Scientist: The target is mitotic checkpoint protein BUB3.3-like, from Pentapetalae: MNTISLNLEDPIRDAISRIRFGPHSNNLLISSWDSSLRLYDVDSSKLRMEAPGKASLLDCCFENERVCLSAASDGSIYRYDLDSGNKASVGIHDDVATCVEYSPTTCQIISAGWDRKINFWDARSTQSHGCLNSLASEVESVSLSGFSLMVAAGSSVDIYDL

The starting minibinder is: SRLRGRIVAVTTPGQITLLPTDDPDITLDELEAMARELVAEVAERNPDDDYPVFLIDPEDGDTVEVGSGGVRRR

In silico complex, binder last:
């Protein structure tokens, strides 16, 4: 087997919720229940960024090579500058935020969670957003393909056009 | 040098092991078999309680599947 091993000098001692690769490089984005978002360079096996937090992270994604997003168990959606490790709040759900995605085609941050809502945040403005709040069940996962959003909630999967 | 195609990842607190698949037509059955084999190899060298498995698509950026013991709620 041709494997690549990343030896973590500072072990991650709580569950990893999501692992994502960078869009143009071998950077590995890791969200953890220990509340930290981490970025590793696979080629050098070095930690490039660690941004600690106050609540478990349940999902993460890239907005671009310099900006990432996370969804947290306190309902927060965070946006991170990967060069500095600084984070800012995008918005907040009324319960656990389980999902975050970025749509480059609509320039929207999409989040969902246990408050039975899907929020659409404008990456360029923190004061406006759309919301689907008619869901019958807690959202467990979302998947984005182009203009189509698949949403898994309860026992059903629904598809929305963006 | 950019990794492409599906990647199977097995994690322990101190190590993340990545297995690139190289086959764009790989089936779910083949991925599952590779994941089991990778877990066995990691477990031989890393005595731990479980070995969470992730499936990563670097080009799509969106498919991660967790194959470990239950997800904790907060």
């Amino acid at each position: 087997m041709n494997t690549i091993s990343l030896n973590l000098e500072d072990p991650i001692r709580d569950a990893i919720s999501r692992i994502r690769f960078g869009p143009h490089s071998n950077n590995l984005l890791i969200s953890s229940w220990d509340s930290s978002l981490r970025l590793y360079d696979v080629d050098s096996s070095k930690l490039r960024m660690e941004a600690p937090g106050k609540a478990s992270l349940l999902d993460c994604c890239f907005e671009n090579e310099r900006v990432c997003l996370s969804a947290a168990s306190d309902g927060s959606i965070y946006r991170y500058d990967l060069d500095s490790g600084n984070k800012a709040s995008v918005g907040i759900h009324d319960d656990v935020a389980t999902c975050v995605e970025y749509s480059p085609t609509t320039c929207q941050i999409i989040s969902a969670g246990w408050d039975r809502k899907i929020n659409f945040w404008d990456a360029r403005s923190t004061q406006s957003h759309g919301c689907l709040n008619s869901l019958a069940s807690e959202v467990e996962s979302v998947s984005l393909s182009g203009f189509s959003l698949m949403v898994a909630a309860g026992s059903s999967v629904d598809i929305y056009d963006l | 040098s950019r990794l492409r195609g599906r990647i199977v990842a097995v994690t322990t607190p101190g190590q993340i092991t990545l297995l690139p698949t190289d086959d764009p037509d790989i089936t779910l059955d083949e991925l599952e078999a590779m994941a089991r084999e990778l877990v066995a190899e990691v477990a031989e060298r890393n005595p731990d309680d479980d070995y969470p498995v992730f499936l990563i698509d670097p080009e799509d950026g969106d498919t991660v599947e967790v194959g470990s013991g239950g997800v904790r709620r907060r």

Every structure and effect on binding here is a computational prediction, not a measurement.

Is this binder improved by L3A+R73E?

Colleague: It appears not; predicted binding worsens. Binder loop residue L3 nestles against target I4, F21 and N26, contacts that alanine loses. Reversing R73's charge removes its salt bridge to target E138 and its contact with W114. Either replacement could be responsible.

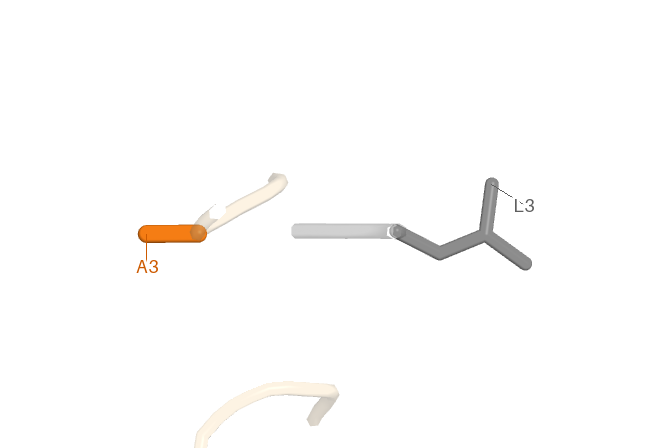
L3A, with the old binder overlaid on the new pose: old side chains are gray, new ones orange, and target residues, when near enough to draw, blue. Dashes in these pictures mark polar contacts in a single prediction; a bond that most other predictions lack is treated as absent in the text.

Scientist: Is the P58R+T63S mutant a gain, a loss, or neutral for binding?

Colleague: A predicted gain, and it becomes the parent sequence. Loop residue R58 keeps proline's contact with target F21 and adds hydrogen bonds to N26 and the G22 and S25 backbones. In strand 4, where T63 only grazes target R18, S63 hydrogen-bonds to R18 and I19. Both may help.

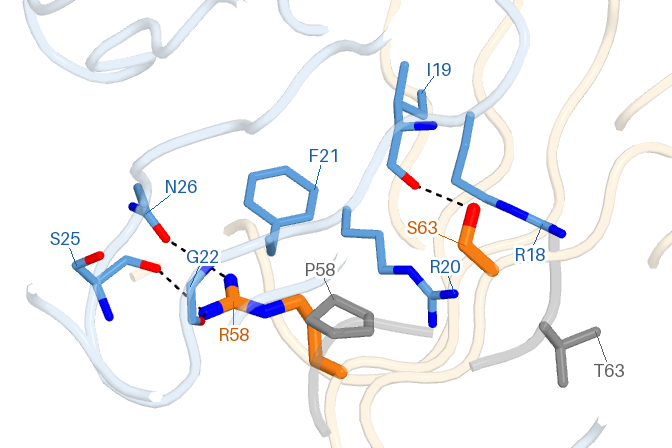
P58R+T63S beside target R18, I19, F21, G22, S25 and N26.

Scientist: What happens to affinity with A9S+L38N?

Colleague: Predicted affinity falls sharply. Binder position 9 only skims target I19 either way. In the binder's helix, polar N38 loses leucine's contact with target M1, and neighbors E37 and E41 let go too, suggesting that the methionine needs a hydrophobic seat.

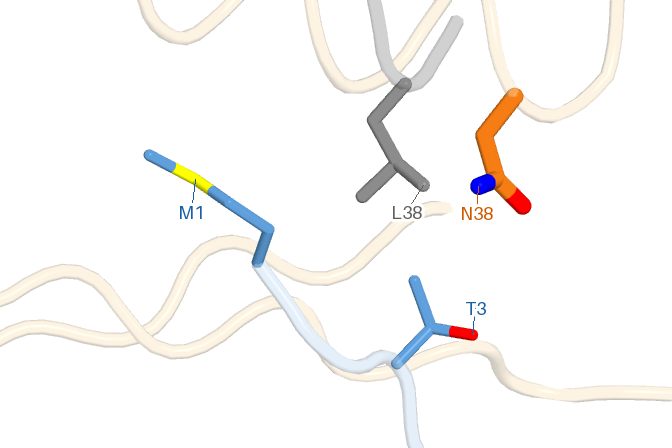
L38N with target M1 and T3.

Scientist: Would V39A+P52E be a stronger or weaker candidate?

Colleague: Neither; it is predicted to be about equivalent, so the parent sequence stays. In strand 3, E52 newly reaches target A15 and I16, hydrogen-bonding to the latter's backbone, but binder F54 loses target R18. Position 39 has no stable contact either way.

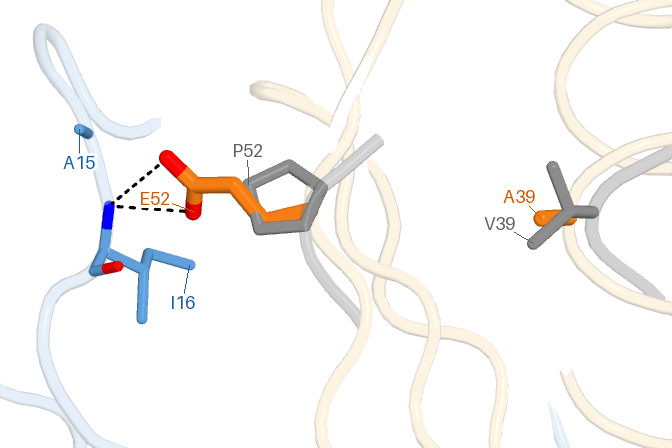
V39A+P52E with target A15 and I16.

Scientist: Choose a label for P13A+I56H: beneficial, detrimental, or neutral.

Colleague: Strongly detrimental in the prediction, and the binder cannot be placed reliably. In the parent sequence, P13 shares a backbone hydrogen bond with target I12, and I56 rests on target I19 and F21. Alanine may loosen the loop, or histidine may be too polar for that patch.

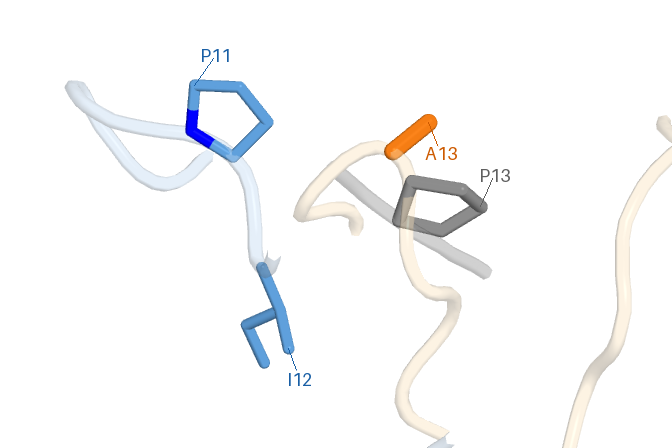
P13A with target P11 and I12.

Scientist: Up, down, or flat: binding after I7L+R58F?

Colleague: Far down, as modelled. F58 still meets target F21, but its ring cannot supply arginine's hydrogen bonds. In strand 1, L7 only brushes F21, which I7 sits against, so both polar contacts and hydrophobic fit may suffer.

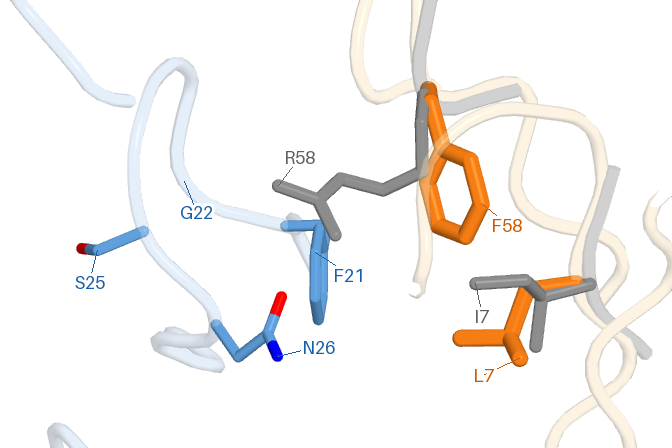
I7L+R58F with target F21, G22, S25 and N26.

Scientist: Does R2Q+L3I improve the binder?

Colleague: Apparently not; computed binding worsens. Q2 loses arginine's contact with target I4. I3 keeps target I4, F21 and N26 but misses V42, perhaps because isoleucine branches closer to the backbone than leucine does.

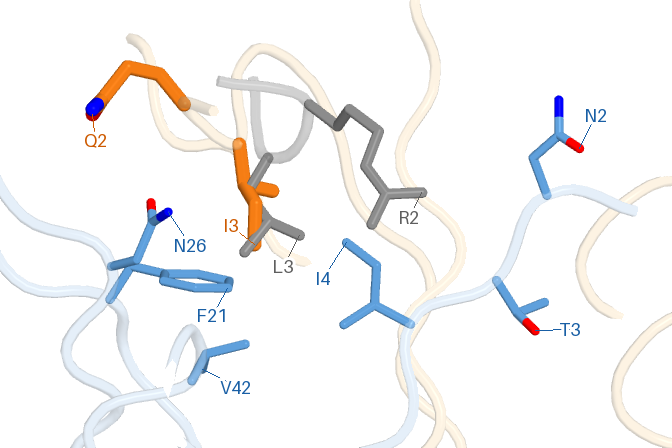
R2Q+L3I with target I4, F21, N26 and V42.

Scientist: Gain, loss, or neutral for L3I+Q15H?

Colleague: A predicted loss. I3 again falls short of target V42. In strand 2, H15 gives up glutamine's contact with target S5 and its hydrogen bond to N7; a rigid ring may substitute poorly for that flexible amide.

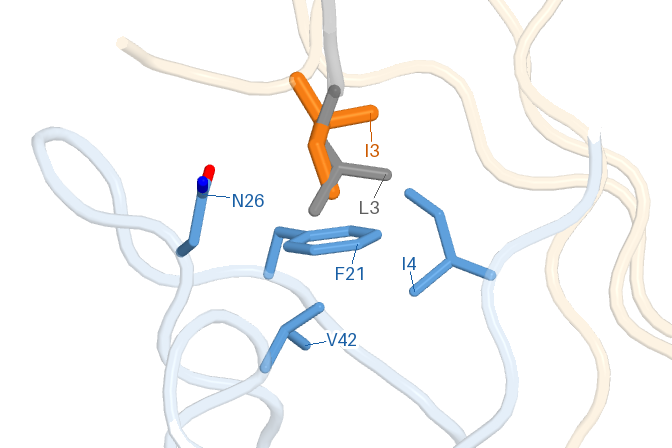
L3I with target I4, F21, N26 and V42.

Scientist: How does affinity respond to T11V+E37K?

Colleague: It is expected to fall. In strand 1, V11 touches target I16 as threonine does, but helix residue K37 largely releases target M1. Binder I16 also loses target I19 and L28. New contacts from the binder's tail, including R73's salt bridge to target E138, apparently don't compensate.

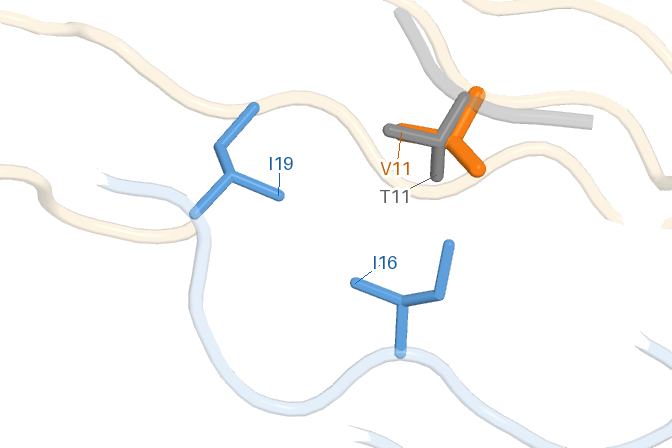
T11V with target I16 and I19.

Scientist: Is the L3I+G14D mutant stronger or weaker?

Colleague: Much weaker, by prediction. I3 loses target V42 once more. D14 keeps glycine's backbone hydrogen bond to target L8 and adds contact with P11, so contacts don't explain the size of the drop. The loop may need glycine's conformational freedom.

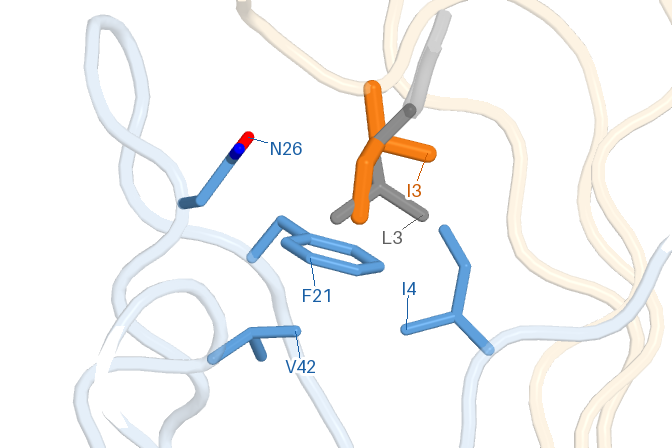
L3I beside target I4, F21, N26 and V42.

Scientist: Is T21V+P52E beneficial, detrimental, or neutral?

Colleague: Beneficial, as computed, and this mutant becomes the parent sequence. Loop position 21 has no lasting target contact before or after, and E52 only edges up to target A15 and I16. Elsewhere, binder R2 gains a hydrogen bond to target N2, and binder T11 takes over from binder I16 against target I19. The replacements' own contacts offer no clear explanation.

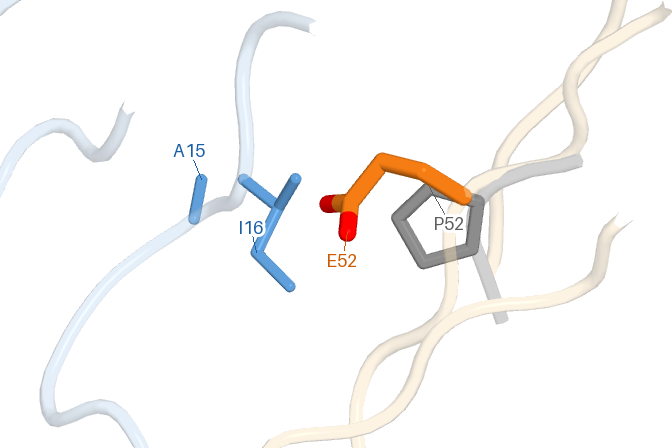
P52E with target A15 and I16.

Scientist: Does binding go up, down, or stay flat after E41I+S63E?

Colleague: Steeply down in the prediction. Helix position 41 touches target M1 either way. E63, however, loses serine's hydrogen bonds to target R18 and I19 and its contact with R20. A long, charged side chain may not fit so close to that strand.

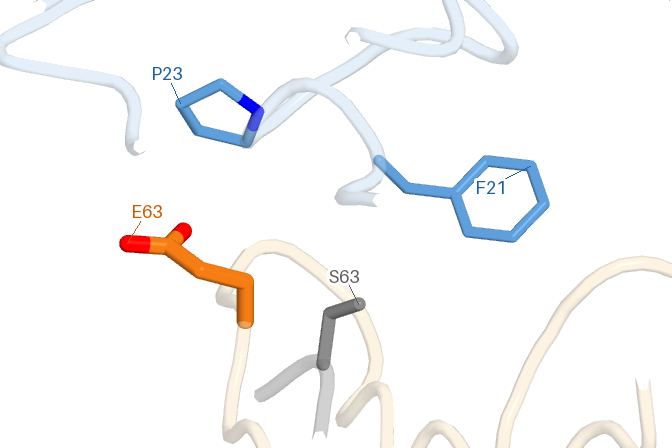
S63E, with the old binder overlaid on the new pose, and target F21 and P23.

Scientist: Is the binder improved by T12W+R58Y?

Colleague: It appears not; modelled binding is far worse. Where T12 hardly meets the target, W12 spreads over its I12 to A15 loop. But Y58 keeps only the hydrogen bond to target G22, and the binder shifts position. Extra surface contact apparently cannot make up for that.

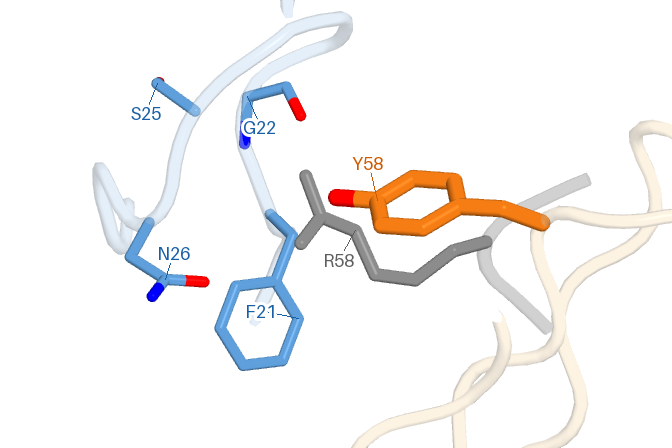
R58Y with target F21, G22, S25 and N26.

Scientist: Label P20K+R58W as gain, loss, or neutral.

Colleague: A large predicted loss. Binder position 20 only grazes target N2 with either residue. W58 lies against target F21 without arginine's hydrogen bonds, and binder L3 loses target N26. This again suggests that aromatic bulk is a poor exchange for those bonds.

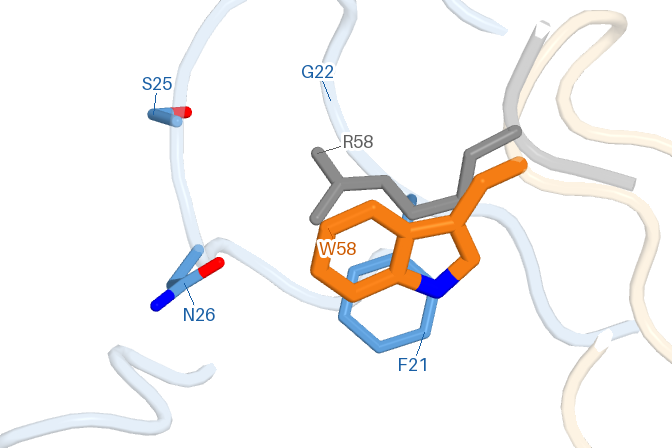
R58W with target F21, G22, S25 and N26.

Scientist: What happens to affinity with R58N+V64D?

Colleague: Computed affinity falls, and the pose moves. N58 retains target F21 but, though polar, seems too short to bond with G22, S25 and N26. In strand 4, D64 loses valine's faint contact with target R18.

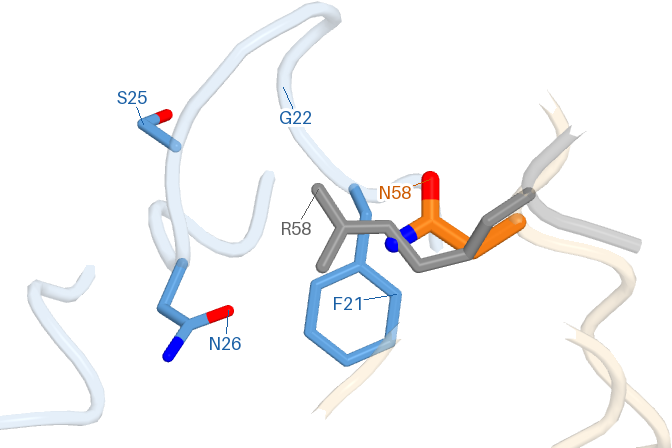
R58N with target F21, G22, S25 and N26.

Scientist: Would R58L+R74I bind more strongly or more weakly?

Colleague: More weakly, the prediction suggests. L58 preserves contact with target F21 but has no side-chain hydrogen-bond donors. Terminal position 74 makes no stable contact either way, which makes position 58 the likelier cause.

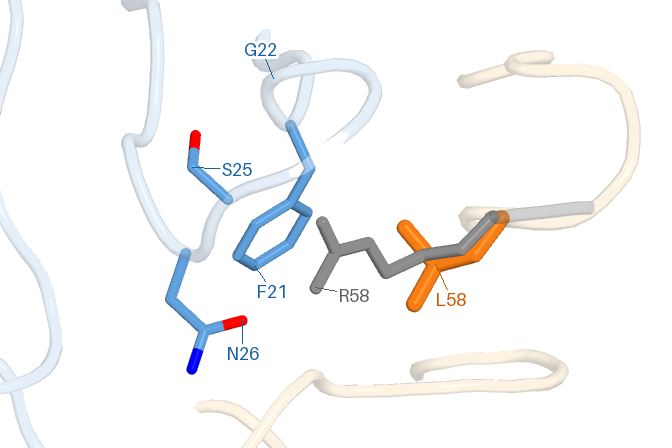
R58L with target F21, G22, S25 and N26.

Scientist: Beneficial, detrimental, or neutral: I16A+R45Y?

Colleague: Predicted neutral, so it isn't carried forward. In strand 2, A16 keeps its backbone hydrogen bond and contact with target L6 while losing L8, L28 and I30. Helix residue Y45 loses arginine's glancing contact with target S5. Backbone pairing may matter more than bulk at binder position 16.

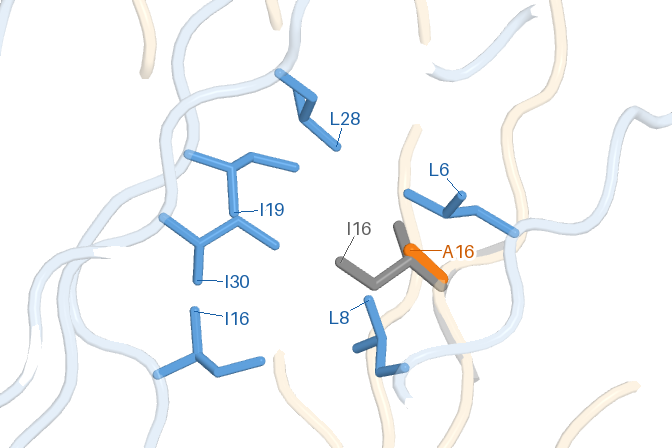
Binder I16A with target L6, L8, L28 and I30.

Scientist: Up, down, or flat after L18M+V39A?

Colleague: Predicted binding goes up, making this the parent sequence. In strand 2, M18 keeps the backbone hydrogen bond to target I4 and lays its flexible side chain on I4 instead of F21 and V42. Binder I16 regains target I19, and E52 settles against target A15. A39, like valine, has no stable target contact, but could contribute indirectly.

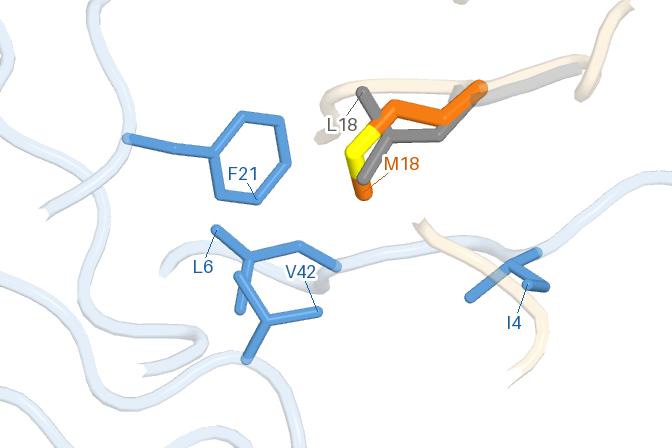
L18M with target I4, L6, F21 and V42.

Scientist: Does T11I+I16L improve the binder?

Colleague: It appears not; predicted binding worsens. I11 adds target L8 to threonine's contacts, while L16 keeps target L6 but loses L8, I19 and I30. Binder Q15 also loses its hydrogen bond to target N7. The I16A+R45Y mutant tolerates similar losses, so these alone don't explain the result.

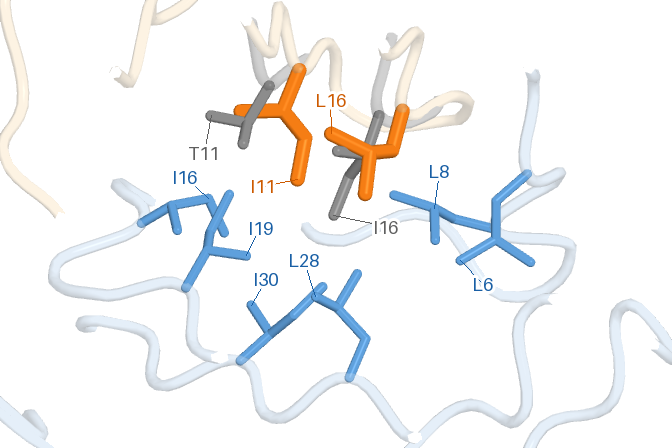
Binder T11I+I16L with target L6, L8, I16, I19 and I30.

Scientist: Which design is best overall?

Colleague: The one carrying L18M+T21V+V39A+P52E+P58R+T63S. It is predicted to bind far better than the start, with a confidently modelled interface: SRLRGRIVAVTTPGQITMLPVDDPDITLDELEAMARELAAEVAERNPDDDYEVFLIDREDGDSVEVGSGGVRRR

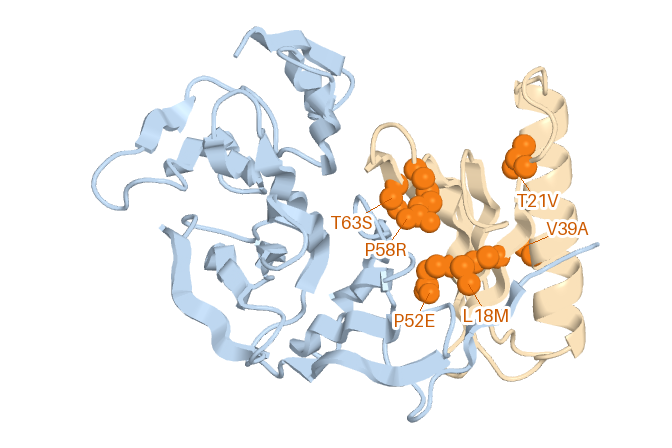
The final complex, with the target pale blue, the binder pale orange and changed side chains as orange spheres.

Scientist: What does this target want from a binder?

Colleague: The predictions favor backbone pairing from binder positions 13, 14, 16 and 18 to target I12, L8, L6 and I4. Around that, they favor hydrophobic side chains: L3, I7 and I56 on target F21, F54 on target I16 through I19, M18 on target I4, and L38 on target M1. They also favor a long hydrogen-bond donor, arginine, at binder position 58 for target G22, S25 and N26, and a small serine at 63 beside target R18 and I19.

They disfavor replacing R58, especially with aromatics, putting alanine or isoleucine at 3, adding acidic residues at 14 or 63, and making 38 or 56 polar. Since every mutant pairs two replacements, each single-position preference remains an inference.